# Mutating an antibody Fv against a Pseudoalteromonas orphan protein

The surface covered by this antibody Fv was largely helical, mixing nonpolar and acidic side chains, with loop residues alongside. It belonged to an orphan protein from Pseudoalteromonas, possibly represented here by a single domain.

Target sequence: MNQAVLFNDDVSFDAQLQQLTFSAMANGQLIQCVIELTNFKLANKNEALVYFQLYKFDYEELAEQLIEDEEYDDNGLIVITQEF

Starting Fv: VH: DVQLQESGPSLVKPSQTLSLTCSVTGDSISRDVWSWIRKFPGNRLEYMGYVYNEDYTGYNPSLKSRISITRDTSKNQYYLDLNSVTTEDTATYYCANFGRNYWGQGTLVTVSA VL: DIVLTQSPATLSVTPGNSVSLSCRASQSIGNNLHWYQQKSHESPRLLIKYASRLLSGIPSRFSGSGSGTDFTLSINSVETEDFGMYFCQQRKDLIFTFGGGTKLEIK

Modelled complex:
Amino acid sequence: MNQAVLFNDDVSFDAQLQQLTFSAMANGQLIQCVIELTNFKLANKNEALVYFQLYKFDYEELAEQLIEDEEYDDNGLIVITQEF
Amino acid sequence: DVQLQESGPSLVKPSQTLSLTCSVTGDSISRDVWSWIRKFPGNRLEYMGYVYNEDYTGYNPSLKSRISITRDTSKNQYYLDLNSVTTEDTATYYCANFGRNYWGQGTLVTVSA
Amino acid sequence: DIVLTQSPATLSVTPGNSVSLSCRASQSIGNNLHWYQQKSHESPRLLIKYASRLLSGIPSRFSGSGSGTDFTLSINSVETEDFGMYFCQQRKDLIFTFGGGTKLEIK
Repeated sequence: MNQAVLFNDDVSFDAQLQQLTFSAMANGQLIQCVIELTNFKLANKNEALVYFQLYKFDYEELAEQLIEDEEYDDNGLIVITQEF
Repeated sequence: DVQLQESGPSLVKPSQTLSLTCSVTGDSISRDVWSWIRKFPGNRLEYMGYVYNEDYTGYNPSLKSRISITRDTSKNQYYLDLNSVTTEDTATYYCANFGRNYWGQGTLVTVSA
Repeated sequence: DIVLTQSPATLSVTPGNSVSLSCRASQSIGNNLHWYQQKSHESPRLLIKYASRLLSGIPSRFSGSGSGTDFTLSINSVETEDFGMYFCQQRKDLIFTFGGGTKLEIK
């Protein structure tokens, strides 16, 4: 079990897909984490980055759990659907 | 360790602008959300608003015409300006970062003739 | 506009007894309800986030429950350091509304 997951400060937002993406390093591997939003729409980059900053630790905690459980999708991504 | 400290006048006259500074040490204020909250003499808390950057702020609708929250990243400070104050604006004012769970110690501002 | 109503306004208790504090939201906020303690001359202290998640360093005698519109903070075997104000807060909207507070005082 890898206890050292390190998150990069590299969040980005895709407005068409309504996705926030950020990355982590675990076991020497770069892992991409994607937050998929379905129940509300973020209007622009600033709104999306504010949302991410408010919930950053919660999303990182979720990502760590998924990485620890090896719950990668078919493309090797960590996908988070939790909304706050 | 990140620390937030409010500063500014403790007494303001009615109709004037209340101006406060939050000084942040231990980390940069860039790319984060910084808030102001106040506690009235009845122990009621009111969320006043936040600043993210010069183009993105959010304000409590009850204060929208009177409030401005700004920042200066070179000084690592953010500010509260509340216009046209009355005695009902007497409160303890706090700066805070909710995502990281940091609060300042609070500063009492009395509005009195 | 989400309004949080806390009850009772004041709760008197003898140390050692258990209490429950209520917070009701004017509309569903899922689990996006958070509890603070504030003692005299101190800043608010976050006790519980997301209705039931106890923060590290907060005594296990504190617990939270509820979802949607009805939420409860419970303190099992109240200690003398627990007296003070308790506030609920919603974070569903970016203007984070607080409840009116419950004062917990010695009986």

All structures and outcomes were computed, and no affinity was measured. Each mutant was compared with its parent, the best design up to that point. Numbering runs sequentially along each chain; H: and L: mark the heavy and light chains, and unprefixed residues belong to the target.

## H:p.Tyr56Asp

H:Tyr56, in CDR-H2, lay against Asn46, Glu47 and Val50. With aspartate there, predicted affinity fell sharply. No reliable binding mode emerged, perhaps because a broad ring had given way to a negative charge near Glu47.

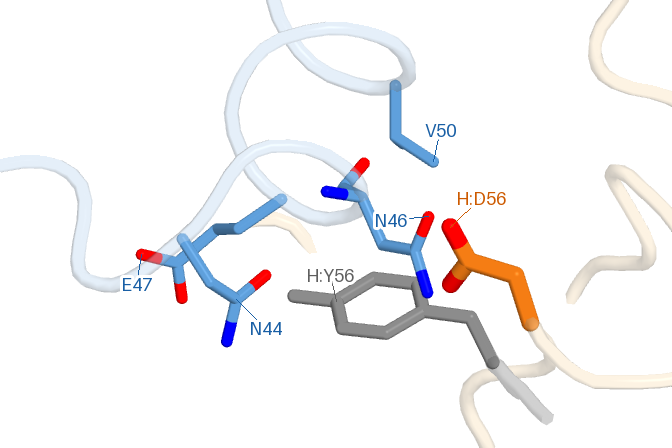
H:p.Tyr56Asp with Asn44, Asn46, Glu47 and Val50; close-ups show the old side chain gray, the new one orange and target residues blue. In every panel, a dashed line is a polar contact in that particular model; only those that persist from model to model count as bonds in the text.

## H:p.Tyr52Arg

Nearby H:Tyr52 covered Leu49 and Val50. Arginine was predicted to diminish binding severely. The complex could not be modelled with confidence, and a charged side chain probably suited this nonpolar patch poorly.

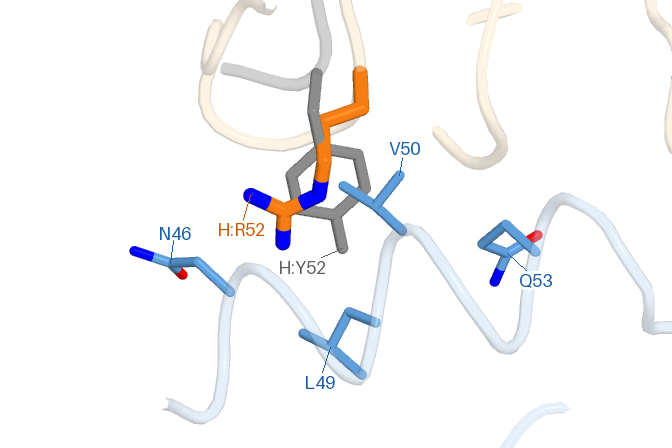
H:p.Tyr52Arg with Asn46, Leu49, Val50 and Gln53.

## H:p.Tyr50His

H:Tyr50, also in CDR-H2, only grazed Val50. Predicted affinity fell with histidine. The smaller ring made no lasting contact, and the L:Arg53–Asp58 and L:Leu94–Val50 contacts disappeared, suggesting that tyrosine supported the surrounding interface.

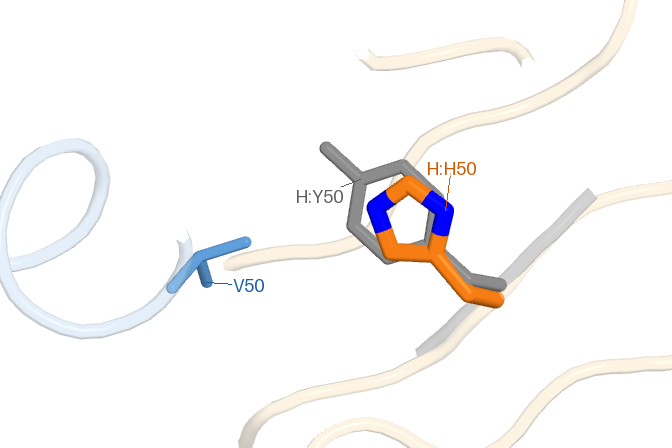
H:p.Tyr50His beside Val50.

## H:p.Tyr52Phe

This mutation removed the hydroxyl from the ring covering Leu49 and Val50. It was predicted to boost binding, and the mutant became the parent. Phenylalanine kept both contacts, so the benefit may have come from lower polarity against aliphatic side chains.

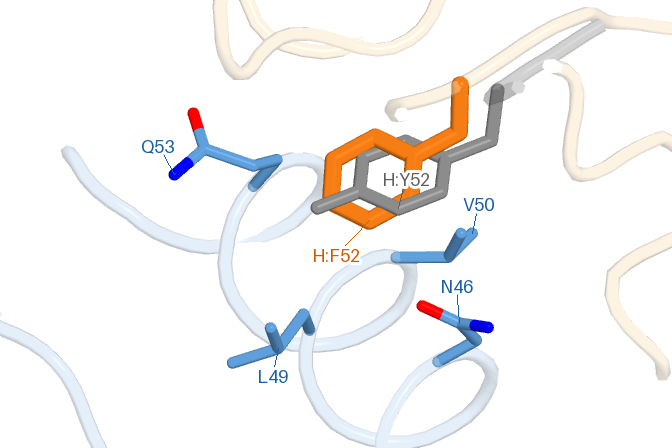
H:p.Tyr52Phe with Asn46, Leu49, Val50 and Gln53.

## H:p.Gly99Ala and L:p.Asn32Trp

H:Gly99 in CDR-H3 brushed Gln53, Leu54 and Phe57, while L:Asn32 in CDR-L1 hydrogen-bonded to Tyr55. Predicted affinity rose, and both mutations were carried forward. Alanine met Leu54, and tryptophan spread across Phe40, Tyr51, Tyr55 and Phe84. New hydrogen bonds joined H:Asp32 to Gln53 and L:Lys92 to the Asn39 backbone. Added nonpolar burial probably helped, although neither mutation was tested alone.

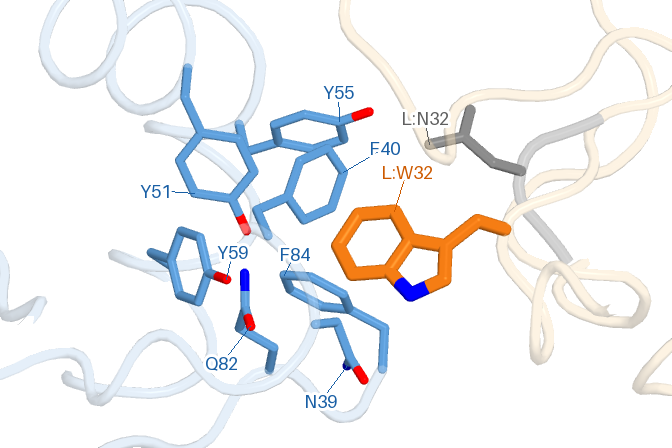
L:p.Asn32Trp among Asn39, Phe40, Tyr51, Tyr55, Tyr59, Gln82 and Phe84.

## L:p.Leu94His

L:Leu94, in CDR-L3, rested on Glu47, Val50 and Tyr51. Histidine brought a steep fall in predicted affinity. It touched Val50 and Leu54 instead, while L:Trp32 lost Tyr51 and Tyr55. The polar ring may have fitted badly enough to disturb neighbouring packing.

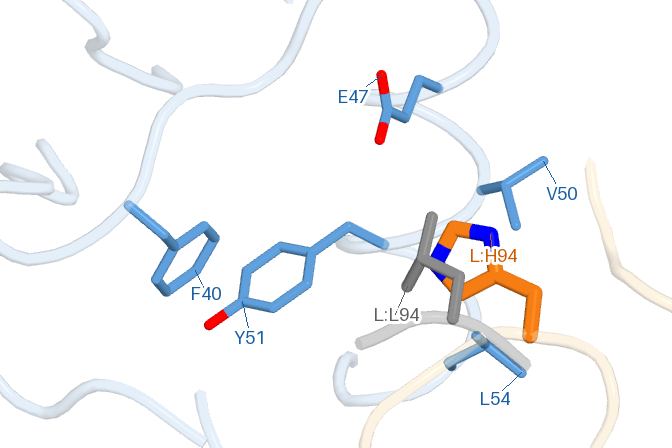
L:p.Leu94His with Phe40, Glu47, Val50, Tyr51 and Leu54.

## L:p.Tyr50Lys

L:Tyr50, in CDR-L2, packed against Tyr55, Asp58 and Phe84 and hydrogen-bonded to Asp58. Lysine was predicted to diminish binding greatly. It retained only Phe84, and L:Trp32 traded Tyr51 and Tyr55 for contacts at the target's C-terminus. Even near an aspartate, positive charge apparently could not replace the ring and hydroxyl.

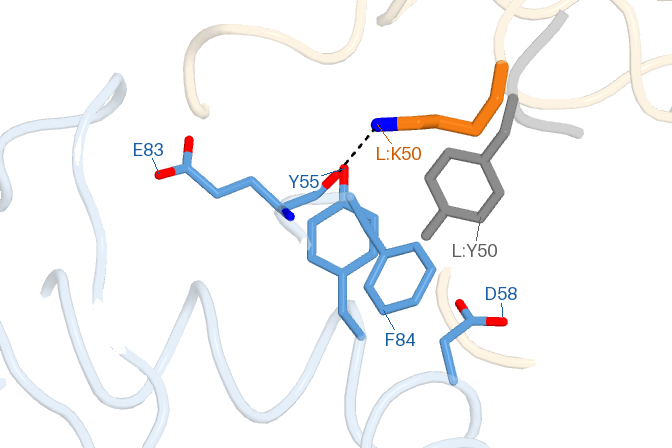
L:p.Tyr50Lys with Tyr55, Asp58, Glu83 and Phe84.

## H:p.Tyr50Lys

In this parent, H:Tyr50 packed against Val50. Lysine lowered predicted affinity. It still reached Val50, but the H:Asp32–Gln53 hydrogen bond and L:Tyr50–Tyr55 packing were lost. A flexible chain may have braced its neighbours less well than the ring.

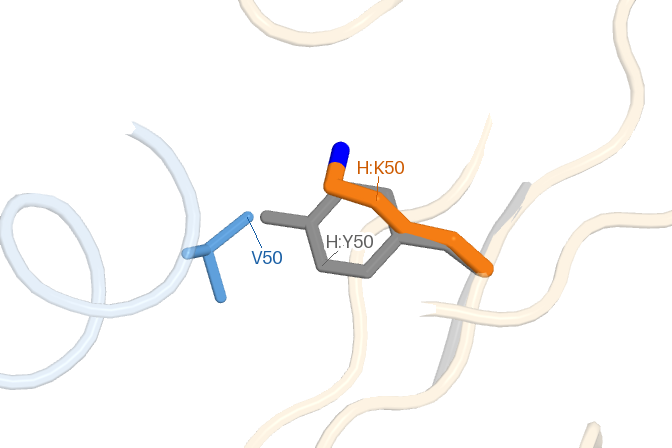
H:p.Tyr50Lys beside Val50.

## L:p.Tyr50Leu and L:p.Leu94Glu

These mutations replaced the tyrosine contacting Tyr55, Asp58 and Phe84 and the leucine contacting Glu47, Val50 and Tyr51. Predicted affinity dropped far below the parent's. The Fv shifted, leaving the new leucine just skimming Asp58 and glutamate without a stable partner. Lost aromatic packing, repulsion from Glu47, or both could have been responsible.

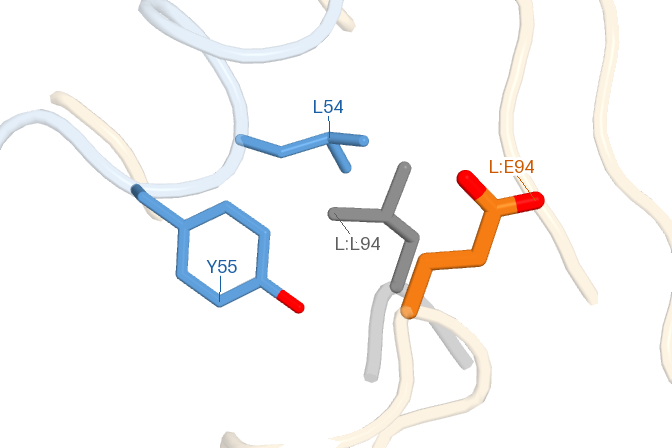
L:p.Leu94Glu with Leu54 and Tyr55, the parent superposed on the mutant's pose.

## H:p.Ala99Leu and L:p.Tyr50Met

H:Ala99 sat against Leu54, and L:Tyr50 against Tyr55, Asp58 and Phe84. The pair was predicted to diminish binding heavily. The new leucine met Gln53 and Phe57 instead of Leu54, and methionine kept only Phe84. Removing the tyrosine again probably mattered, leaving the leucine's own effect unresolved.

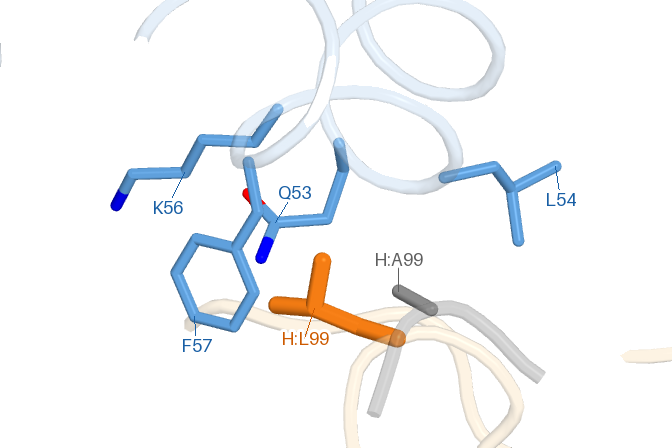
H:p.Ala99Leu with Gln53, Leu54, Lys56 and Phe57.

## H:p.Tyr50Asn

Asparagine replaced the heavy-chain tyrosine bordering Val50, and predicted affinity fell. The short amide made no persistent contact. H:Asp32 lost Gln53 and L:Trp32 lost Tyr51, despite new packing by L:Arg91 and L:Lys92, again suggesting a supporting role for the ring.

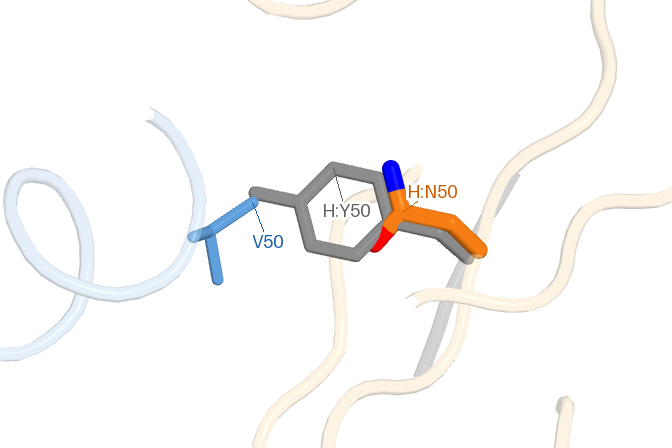
H:p.Tyr50Asn beside Val50.

## H:p.Val33Ala and H:p.Tyr50Ser

H:Val33, in CDR-H1, contacted Val50, Gln53 and Leu54, and H:Tyr50 shared Val50. Shrinking both caused a large fall in predicted affinity. No dependable pose was found, plausibly because too much packing around Val50 had been removed at once.

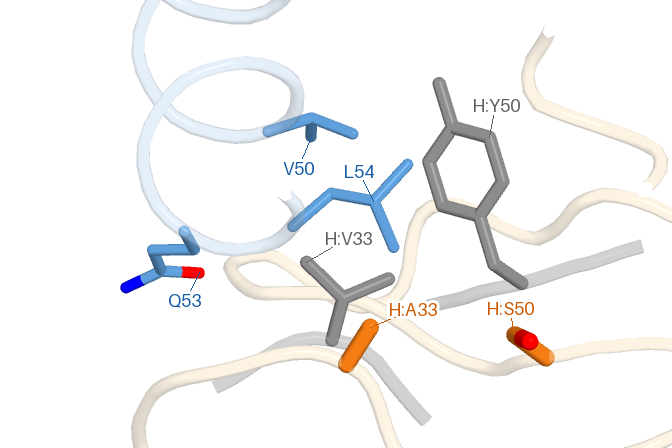
H:p.Val33Ala and H:p.Tyr50Ser with Val50, Gln53 and Leu54.

## L:p.Trp32Val and L:p.Leu94Trp

L:Trp32 covered Phe40, Tyr51, Tyr55 and Phe84, while L:Leu94 covered Glu47, Val50 and Tyr51. Predicted affinity was essentially unchanged, and the parent was retained. Valine made no steady contact, but the new tryptophan kept leucine's partners and added Leu54. A gain at one site may have offset a loss at the other.

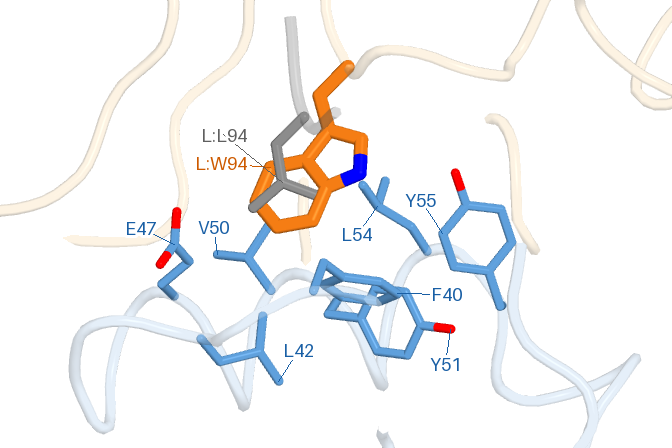
L:p.Leu94Trp among Phe40, Leu42, Glu47, Val50, Tyr51, Leu54 and Tyr55.

## H:p.Phe98Val and L:p.Arg91Tyr

H:Phe98 in CDR-H3 had no regular target partner, whereas L:Arg91 in CDR-L3 hydrogen-bonded to Tyr55 through the backbone. Together the mutations were predicted to diminish binding. Valine likewise made no steady contact, and tyrosine packed against Tyr55, which L:Trp32 lost. Either the missing hydrogen bond or altered packing within the Fv could have contributed.

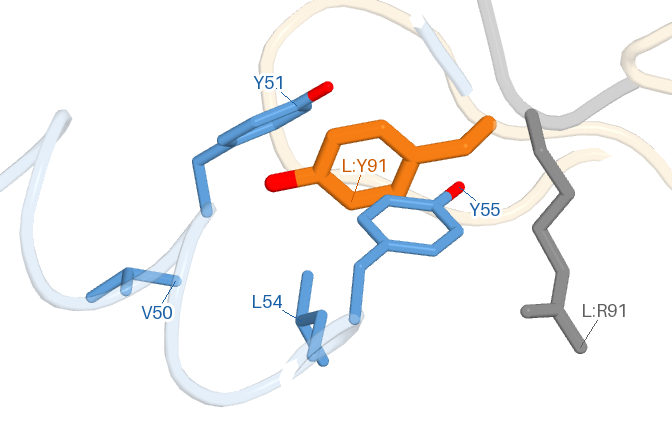
L:p.Arg91Tyr with Val50, Tyr51, Leu54 and Tyr55.

## H:p.Arg31Ser and H:p.Glu54Asp

H:Arg31, in CDR-H1, formed a salt bridge with Asp9 and a backbone hydrogen bond to Gln53; H:Glu54, in CDR-H2, had no consistent contact. Predicted affinity rose, making this mutant the parent. Serine only brushed Gln53, and aspartate remained unengaged. Elsewhere, L:Arg53 paired with Asp58 and L:Arg91 gained contacts with Tyr55, while L:Lys92 lost its bond to Asn39. The Fv may have settled differently, but the local contacts did not explain the gain.

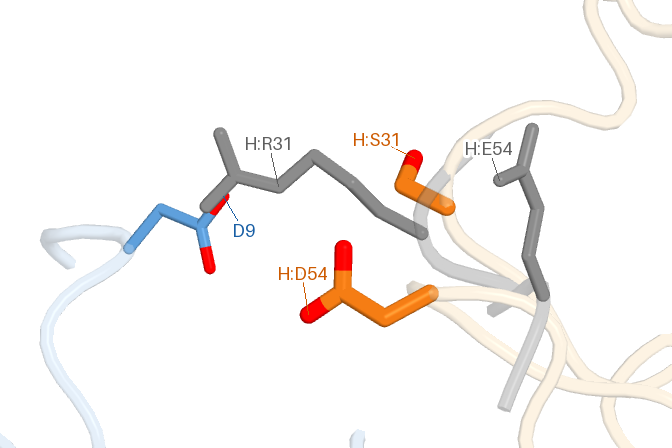
H:p.Arg31Ser and H:p.Glu54Asp, with Asp9.

## L:p.Trp32Leu and L:p.Phe96Leu

L:Trp32 now touched Phe40, Tyr51, Tyr55, Gln82 and Phe84, and L:Phe96 in CDR-L3 touched Leu54. The two leucines were predicted to diminish binding. L:Leu96 kept Leu54, but L:Leu32 scarcely reached Asn39 and Gln82, and L:Arg91 lost its hydrogen bond to Tyr55. Reduced aromatic coverage was a plausible cause, though the mutations were not separated.

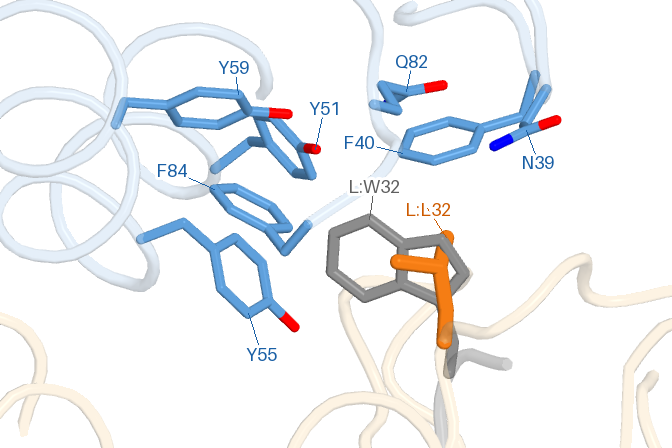
L:p.Trp32Leu among Asn39, Phe40, Tyr51, Tyr55, Tyr59, Gln82 and Phe84.

## L:p.Arg53Ser

L:Arg53, in CDR-L2, formed salt bridges with Asp58 and Glu61. Serine left predicted affinity about level, and the parent was kept. Both bridges vanished, suggesting that they had contributed little, as is common for ion pairs exposed to water.

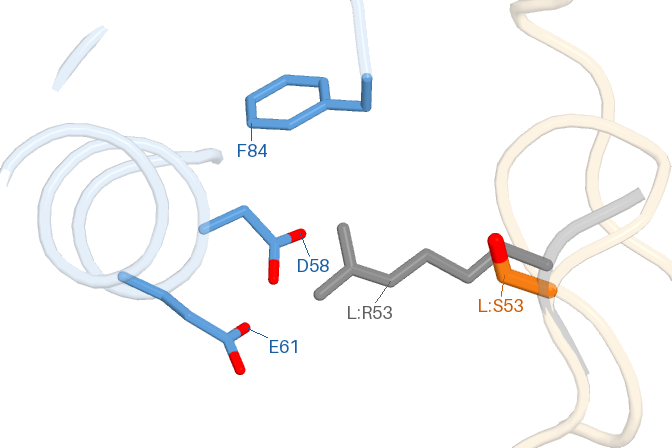
L:p.Arg53Ser with Asp58, Glu61 and Phe84.

## The resulting design

The best design combined H:p.Arg31Ser, H:p.Tyr52Phe, H:p.Glu54Asp, H:p.Gly99Ala and L:p.Asn32Trp. Its interface was confidently modelled, and its predicted affinity was far above that of the starting Fv.

Final Fv: VH: DVQLQESGPSLVKPSQTLSLTCSVTGDSISSDVWSWIRKFPGNRLEYMGYVFNDDYTGYNPSLKSRISITRDTSKNQYYLDLNSVTTEDTATYYCANFARNYWGQGTLVTVSA VL: DIVLTQSPATLSVTPGNSVSLSCRASQSIGNWLHWYQQKSHESPRLLIKYASRLLSGIPSRFSGSGSGTDFTLSINSVETEDFGMYFCQQRKDLIFTFGGGTKLEIK

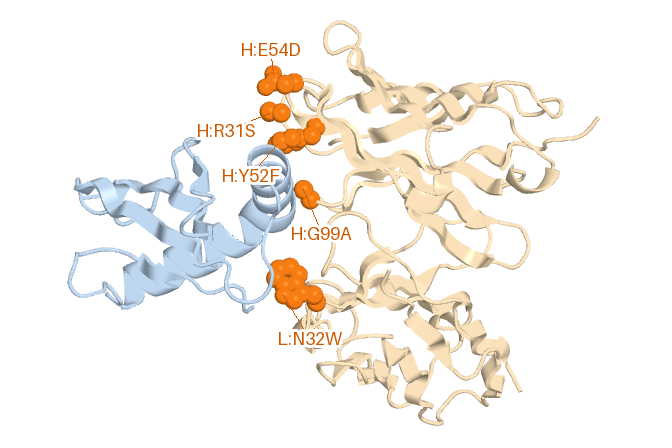
The whole final complex, with the target pale blue, the Fv pale orange and side chains differing from the start as orange spheres.

## What the predictions favored

The predictions favored nonpolar coverage of the helical face around Leu49, Val50 and Leu54. H:Phe52 suited Leu49 and Val50, flanked by tyrosines at H:50 and H:56, while H:Val33, H:Ala99 and L:Phe96 met Leu54. Leucine suited L:94, where tryptophan remained a possibility tested only in combination.

On the aromatic patch of Phe40, Tyr51, Tyr55 and Phe84, the favored designs carried a large ring at L:32. Tyrosine was preferred at L:50, probably because it combined packing with a hydrogen bond to Asp58, and L:Arg91 supplied a hydrogen bond to Tyr55.

Salt bridges to Asp9 and Glu61 appeared dispensable, and the one from framework L:Lys49 to Asp58 went untested. Above all, the predictions argued against replacing the tyrosines at H:50, H:56 and L:50, the ring at H:52 or the leucine at L:94 with charged or small polar side chains, even where the target offered an opposite charge.